Biochemist: The target is a bacterial arsenite methyltransferase, with this sequence: MRAFDRRKESEQESQMSTQTNEAIQVRYAAEATTACCLSCGGALDHAKPQPGETLVDLGSGRGLDVLKSARMVGASGRAIGVDMTPAMLEVARSNAAKLKLDNAEFIQAEIESLPLPDASVDVVISNCTINHAPDKAKVYAEIHRVLKPGGRFVVSDVLADNELPEHIKNDPEAIAACYGGAITEQQYIDAIAAGGFRDLEILEKSEPYAKGKDQVMVRSLTLRGIRR

The starting design is an 85-residue minibinder: DSEEVRRAIEFLERLIDRYEELSPEELKAIAMAVAKAALEMGVISREEFEEMMEEIRGAPDNQAVVIDVLELLGRFEEFEARLRQ

Here is the predicted structure of the unmutated complex.
């Protein structure tokens, strides 16, 4: 009873590879983004935003964590989603209106250049997003800039056990699946330090697992840093 | 009655925290059952119930269903607040 084996694909896949690869690349990027979020989506649980706090979510997508945060911080607090994708922001804003969460806001921006004032936020969270940035130190410098003294970040991301081969680092599909942009743990810690953070704590660290079509060995990591 | 509303709130809070452990079919079934309970308890109107059921059935993924779960949570919270007055 192997019902999942109905559509055997061996020779057709071979002959349709170029056009099929393009279509697969688009669908795979969408599915990989979802899978990436599921693999490293624990930042909010550890961040524990408090009533009255201002929280920012980098790579907010459809806004679920921003909306949950808006409820946690209450009417006296704020939750701000940052994303590059206009369609995602439109969905997120619609959801905020549906839930009557007036303290949820969504901004279109690159995470390397946040349109937020210095020392204006209590908490920054991000899940599976910073790996897409080519200059992770610049992202962490912006996080440091916008955090108040005593403010914190909590980030969940995917790290590589070893430096990735050049062909994987340059593969758009691997980048979209959150492993092509993965750097080693030490490189990631160095980027955080270059951004200005000195207080860093590893909150969770998974066992190694294989990810994506390239079967790259990675780990999911959740980190907290505090701005002094 | 007040106790029943509080249990619904606590259940929904756990569901929102743990929905990724559920299949899409499981999450939809749970959300629809809670919406039905909300209707029976007077937390939502029949019109609101019908609209919500359509949204849950048509949801493309678990995150979309969780938006409806968050809406139910808010409605139960509003209802609880009125009971305390």

Where do they meet?

Structural biologist: Every structure and effect here comes from computation, and none has been confirmed by experiment. The binder lays helices 1 and 4 against a mostly helical patch of the target, where hydrophobic Leu64 and Leu99 lie among positively charged Arg62, Lys68, Arg71 and Lys98. Binder Tyr19 and Val66 cover target Leu64, while acidic binder side chains form salt bridges with target Arg62, Arg71 and Lys98.

Biochemist: Each variant is compared with the incumbent, the best design so far. What does E77I in helix 4 do?

Structural biologist: It is predicted to be strongly deleterious. Binder Glu77 forms a salt bridge with target Arg71, whereas isoleucine finds no lasting partner. The binder shifts, and its Leu73 also loses Arg71. The charge pair probably holds this end of the helix in place.

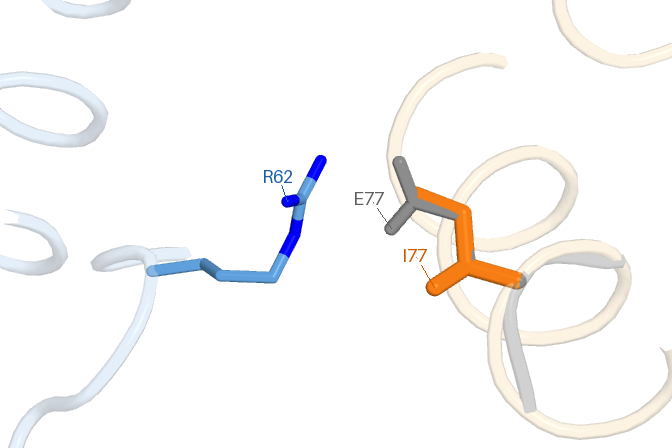
E77I with target Arg62, the old binder overlaid on the new pose, showing the old side chain in gray, the new in orange and the target residue in blue. Each close-up shows one of several predicted models, with close polar atoms joined by dashes; some don't hold up in repeat predictions, and the text doesn't count them.

Biochemist: What about Q63E, L70M and E71A together, all in helix 4?

Structural biologist: The combination is predicted to be neutral, so the starting design stays. Binder Glu63 trades a hydrogen bond to target Arg62 for a salt bridge and touches target Leu64. Where leucine meets only target Leu99, Met70 also reaches target Leu67, Lys68 and Arg71. Ala71, however, gives up glutamate's packing and salt bridge with target Lys98. Gains and losses may cancel.

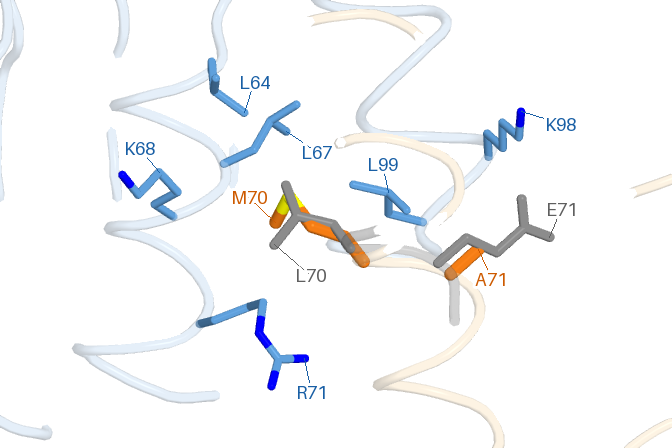
L70M and E71A with target Leu64, Leu67, Lys68, Arg71, Lys98 and Leu99.

Biochemist: And L70M alone?

Structural biologist: That variant is expected to be a stronger binder and becomes the incumbent. The binder sits differently, with Met70 keeping target Leu99 and adding target Leu67 and Lys68. Methionine is longer and more flexible than leucine, which plausibly lets it fit between the leucines and the hydrocarbon stem of the lysine.

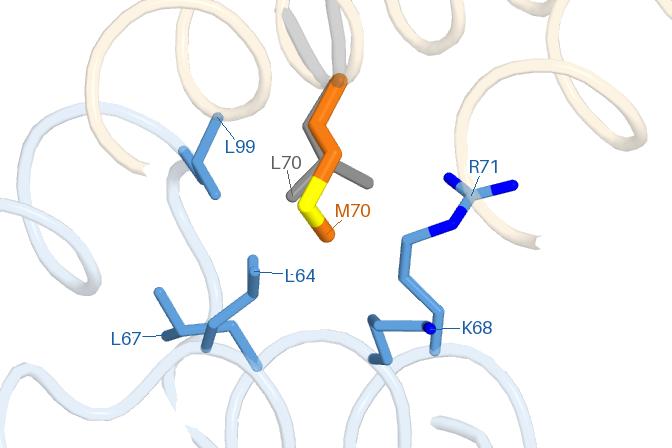
L70M with target Leu64, Leu67, Lys68, Arg71 and Leu99, the old binder overlaid on the new pose.

Biochemist: How does A37R in helix 2 fare?

Structural biologist: It is computed to make little difference and is not kept. The pose moves, but neither alanine nor arginine has a consistent contact with the target.

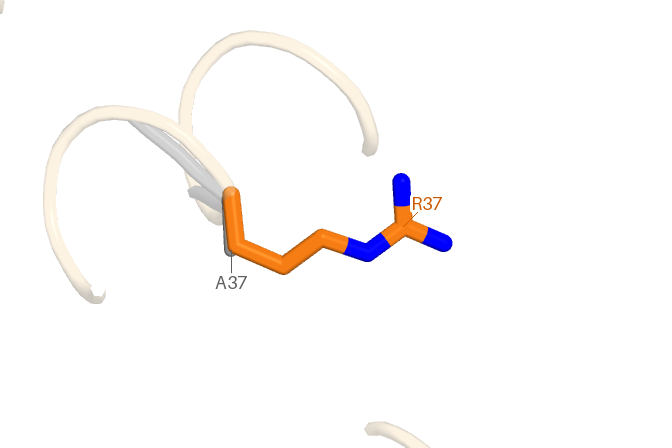
A37R, the old binder overlaid on the new pose, with no target residue near enough to draw.

Biochemist: What does Q63E do by itself?

Structural biologist: This swap is predicted to be neutral, so Gln63 stays. In a changed pose, the hydrogen bond to target Arg62 becomes a salt bridge and contact with target Leu64 persists. One polar interaction may simply substitute for another. This variant differs from the earlier triple only in retaining binder Glu71, which suggests that E71A offsets the methionine's benefit there.

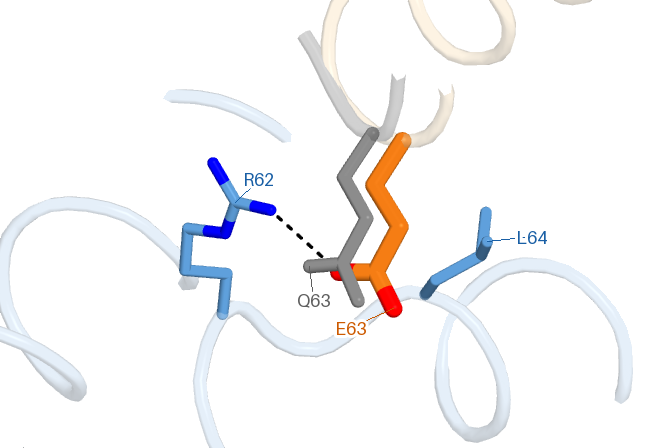
Q63E with target Arg62 and Leu64.

Biochemist: Suppose D1S, K36E and Q63Y come together.

Structural biologist: The result is expected to bind about as well as the incumbent, which stands. At the binder's N-terminus, serine loses Asp1's salt bridge with target Arg6. Position 36 in helix 2 has no stable contact either way. Binder Tyr63 lies against target Arg62, Leu64 and Val91, and hydrogen bonds to target Asn95 and the Arg62 backbone, yet the set brings no net gain.

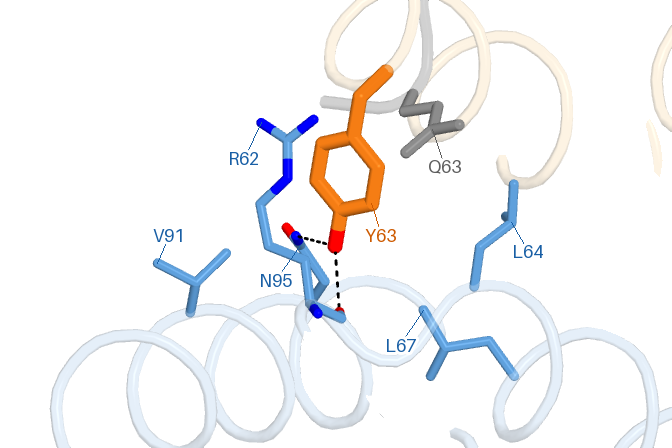
Q63Y with target Arg62, Leu64, Leu67, Val91 and Asn95.

Biochemist: And D1M at that terminus?

Structural biologist: It is predicted to be neutral and is left behind. The salt bridge to target Arg6 disappears and methionine makes no lasting contact in its place, so that bridge probably contributes little.

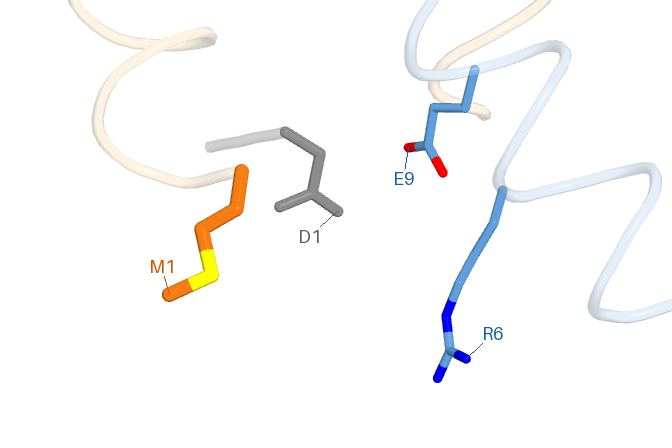
D1M with target Arg6 and Glu9.

Biochemist: What happens with E13D in helix 1, plus D68F and F79A in helix 4?

Structural biologist: Together they are computed to be highly unfavorable. Binder Asp68 pairs with target Lys98, which phenylalanine only grazes. Position 13 brushes target Arg71 before and after, and position 79 has no regular target partner. The lost salt bridge is a likely cause, but removing bulky Phe79 could also disturb the binder's own packing, and these effects cannot be separated.

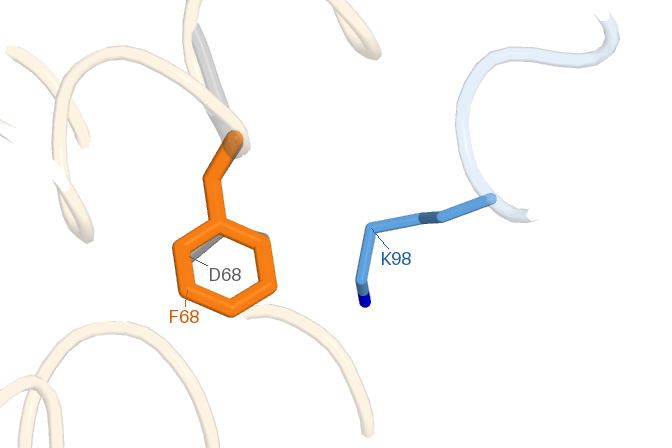
D68F with target Lys98, the old binder overlaid on the new pose.

Biochemist: What about D1Q?

Structural biologist: No real change is predicted, and Asp1 remains. Glutamine also drops the bridge to target Arg6 without replacing it. Chain ends are often mobile, which may explain why this pairing seems dispensable.

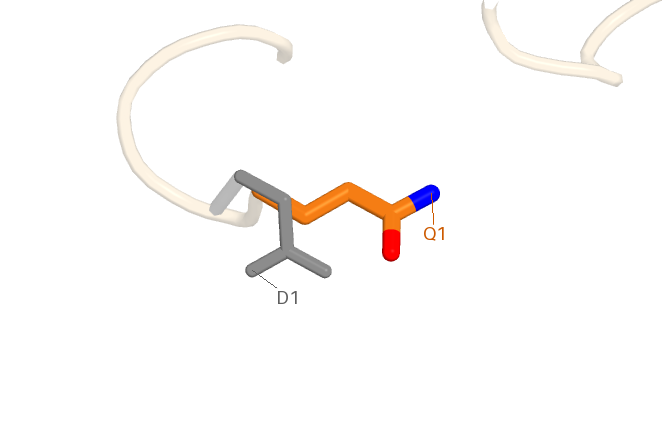
D1Q, the old binder overlaid on the new pose, with no target residue near enough to draw.

Biochemist: How do Q63E, A64E and G74R do, along helix 4?

Structural biologist: They are predicted to be beneficial, and all three join Met70 in the new incumbent. Binder Glu63 exchanges its hydrogen bond for a salt bridge with target Arg62, and Glu64 bridges to the same arginine, where alanine has no partner. Unlike glycine, binder Arg74 rests against target Leu99 and Lys100, despite sharing that lysine's charge. As the pose shifts, binder Ile67 loses target Lys98. This variant alone cannot assign the credit.

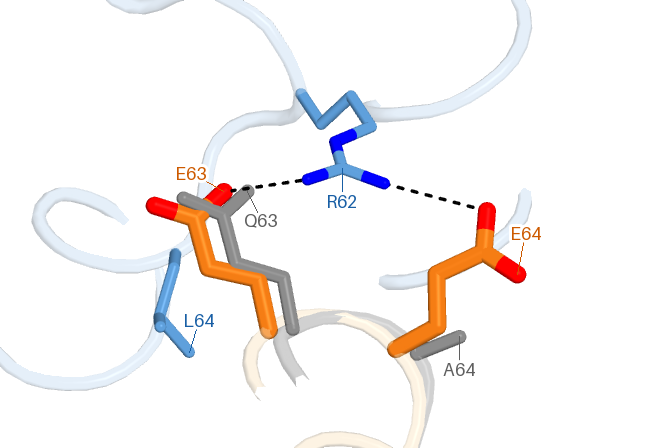
Q63E and A64E with target Arg62 and Leu64.

Biochemist: What comes of Y19D in helix 1, with A37I and E71Y?

Structural biologist: That set is computed to be neutral overall and is not adopted. Binder Tyr19's packing against target Leu64 gives way to a salt bridge from Asp19 to target Lys68. Binder Tyr71 lies along target Lys98, as the incumbent's glutamate does, and position 37 still has no dependable contact.

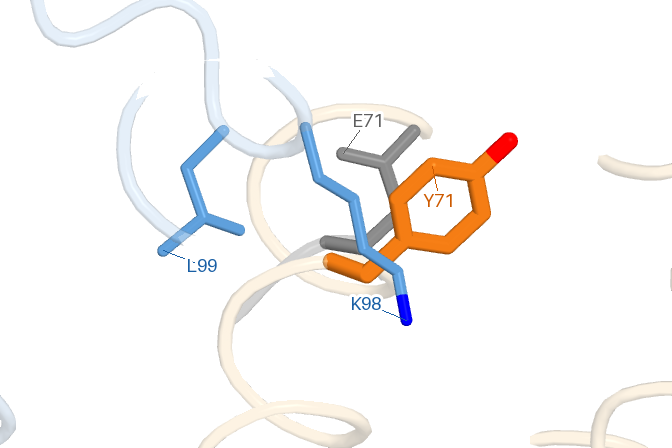
E71Y with target Lys98 and Leu99.

Biochemist: And R74G, returning that position to glycine?

Structural biologist: This variant is expected to be a weaker binder, so Arg74 stays. Its packing against target Leu99 and Lys100 vanishes. In the shifted pose, binder Ile67 touches target Lys98 again, Glu71 bridges to that lysine, and binder Glu78 pairs with target Lys100, but these do not compensate. The reversal isolates a contribution from Arg74, whose long side chain seemingly packs well enough to outweigh the nearby positive charge.

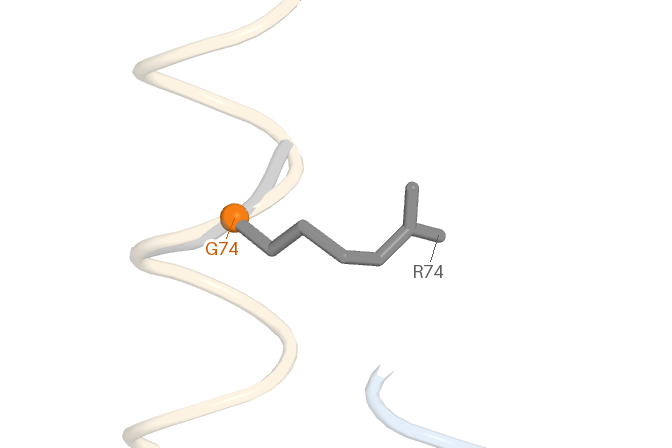
R74G, the old binder overlaid on the new pose, with no target residue near enough to draw.

Biochemist: What does Y19D do alone?

Structural biologist: It is predicted to be severely deleterious. The binder cannot be placed reliably, so the aspartate's contacts are unknown. Losing the ring that covers target Leu64 is a plausible cost. Yet the same swap is tolerated alongside A37I and E71Y, so one or both apparently compensate, in a way the contacts do not explain.

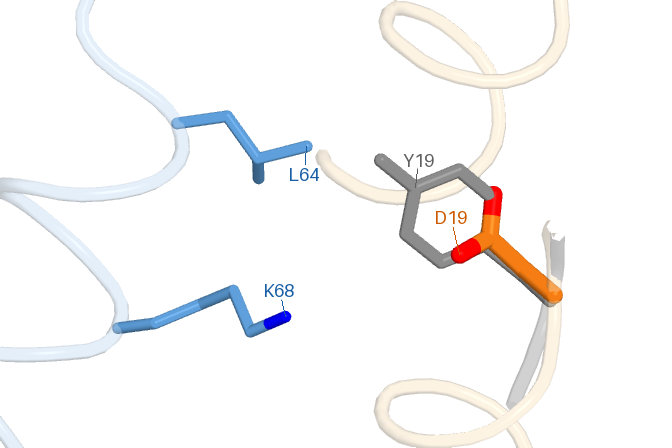
Y19D with target Leu64 and Lys68, the variant overlaid on the earlier design's pose.

Biochemist: How about D68E?

Structural biologist: The prediction is neutral, and Asp68 is retained. Glutamate preserves the salt bridge to target Lys98, although the binder shifts and its Glu55, in helix 3, loses its own bridge to that lysine. Charge appears to matter more than length at position 68.

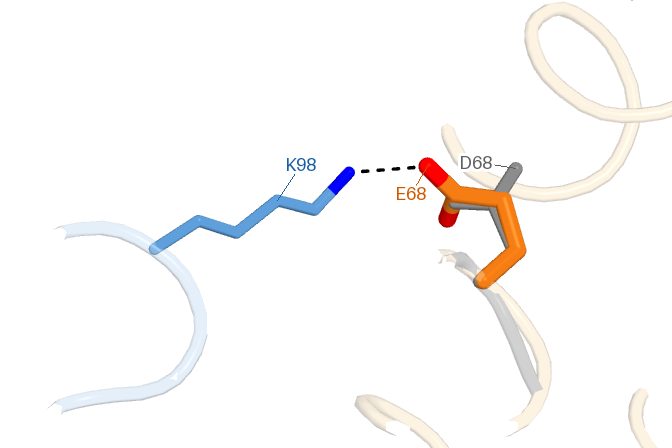
D68E with target Lys98, the old binder overlaid on the new pose.

Biochemist: And Y19L?

Structural biologist: That swap is computed to be unfavorable. Leucine hardly reaches target Leu64, against which tyrosine packs. Hydrophobicity alone seems insufficient in this background, where the ring's reach and breadth probably help.

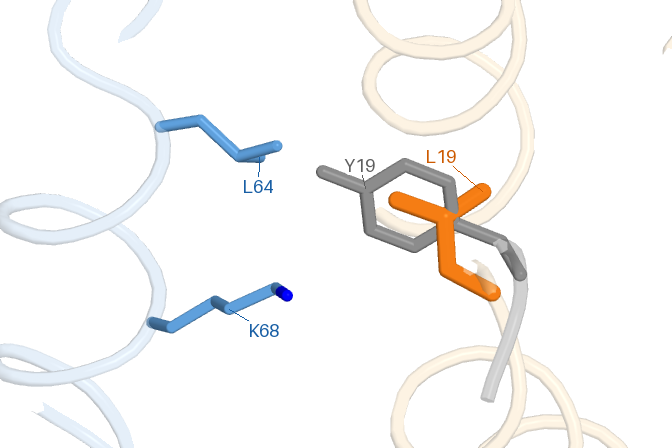
Y19L with target Leu64 and Lys68.

Biochemist: What of D61S, in the loop before helix 4, with I67Y and L73F in the helix?

Structural biologist: This is expected to be a much weaker binder, and no trustworthy pose emerges. In the incumbent, Asp61 pairs with target Arg62, Ile67 rests on target Asn95, and Leu73 lies against target Arg71. Serine removes a charge and the larger rings might crowd the interface, but no single swap can be blamed.

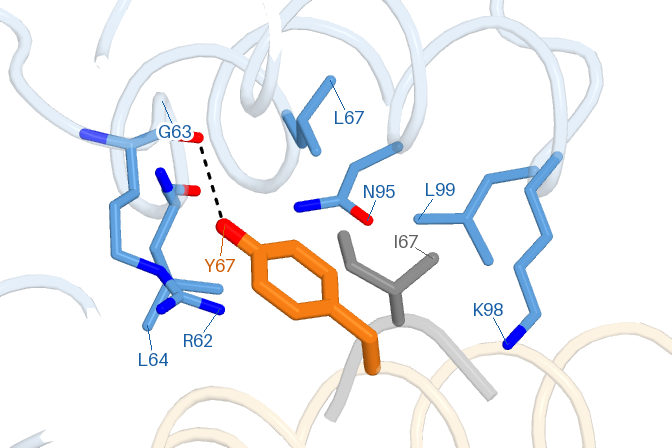
I67Y with target Arg62, Gly63, Leu64, Leu67, Asn95, Lys98 and Leu99.

Biochemist: What does E71F do?

Structural biologist: It is predicted to be deleterious. Both side chains pack against target Lys98, so the contacts offer no clear explanation. Glutamate may attract the lysine even without a persistent salt bridge. Tyrosine here appears only in a neutral combination, so aromatic rings cannot all be ruled out.

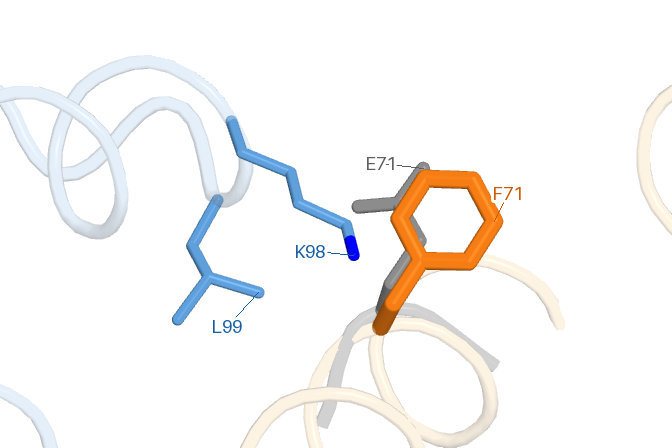
E71F with target Lys98 and Leu99.

Biochemist: Which design is best overall?

Structural biologist: The one carrying Q63E, A64E, L70M and G74R. It is expected to be a stronger binder than the start, and its interface is predicted with confidence. Its sequence is: DSEEVRRAIEFLERLIDRYEELSPEELKAIAMAVAKAALEMGVISREEFEEMMEEIRGAPDNEEVVIDVMELLRRFEEFEARLRQ

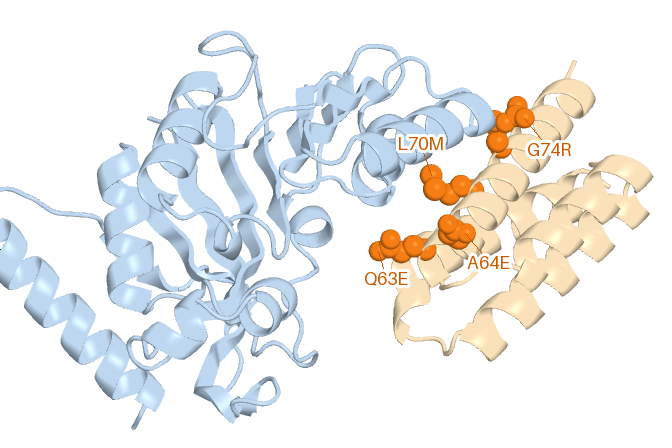
The whole final complex, with the target in pale blue, the binder in pale orange and side chains that differ from the start as orange spheres.

Biochemist: So what does this target want from a binder?

Structural biologist: The predictions favor long side chains over the target's leucines, surrounded by acids facing its positive charges. The best-supported packing comes from binder Met70 against target Leu67, Lys68 and Leu99, binder Tyr19 against target Leu64, and binder Arg74 against target Leu99 and Lys100.

Around these, they favor binder Glu77 for target Arg71, and either acid at binder position 68, along with Glu71, for target Lys98. Binder Asp61, Glu63 and Glu64 gather around target Arg62, though none is shown to help individually. Binder positions 1 and 37 seem to offer little alone.

The predictions argue against shortening Tyr19 by itself, returning position 74 to glycine, or putting purely hydrophobic side chains in place of Glu77 or Glu71. Aromatic rings at binder positions 67, 68 and 73 also deserve caution, although that evidence comes only from combined swaps.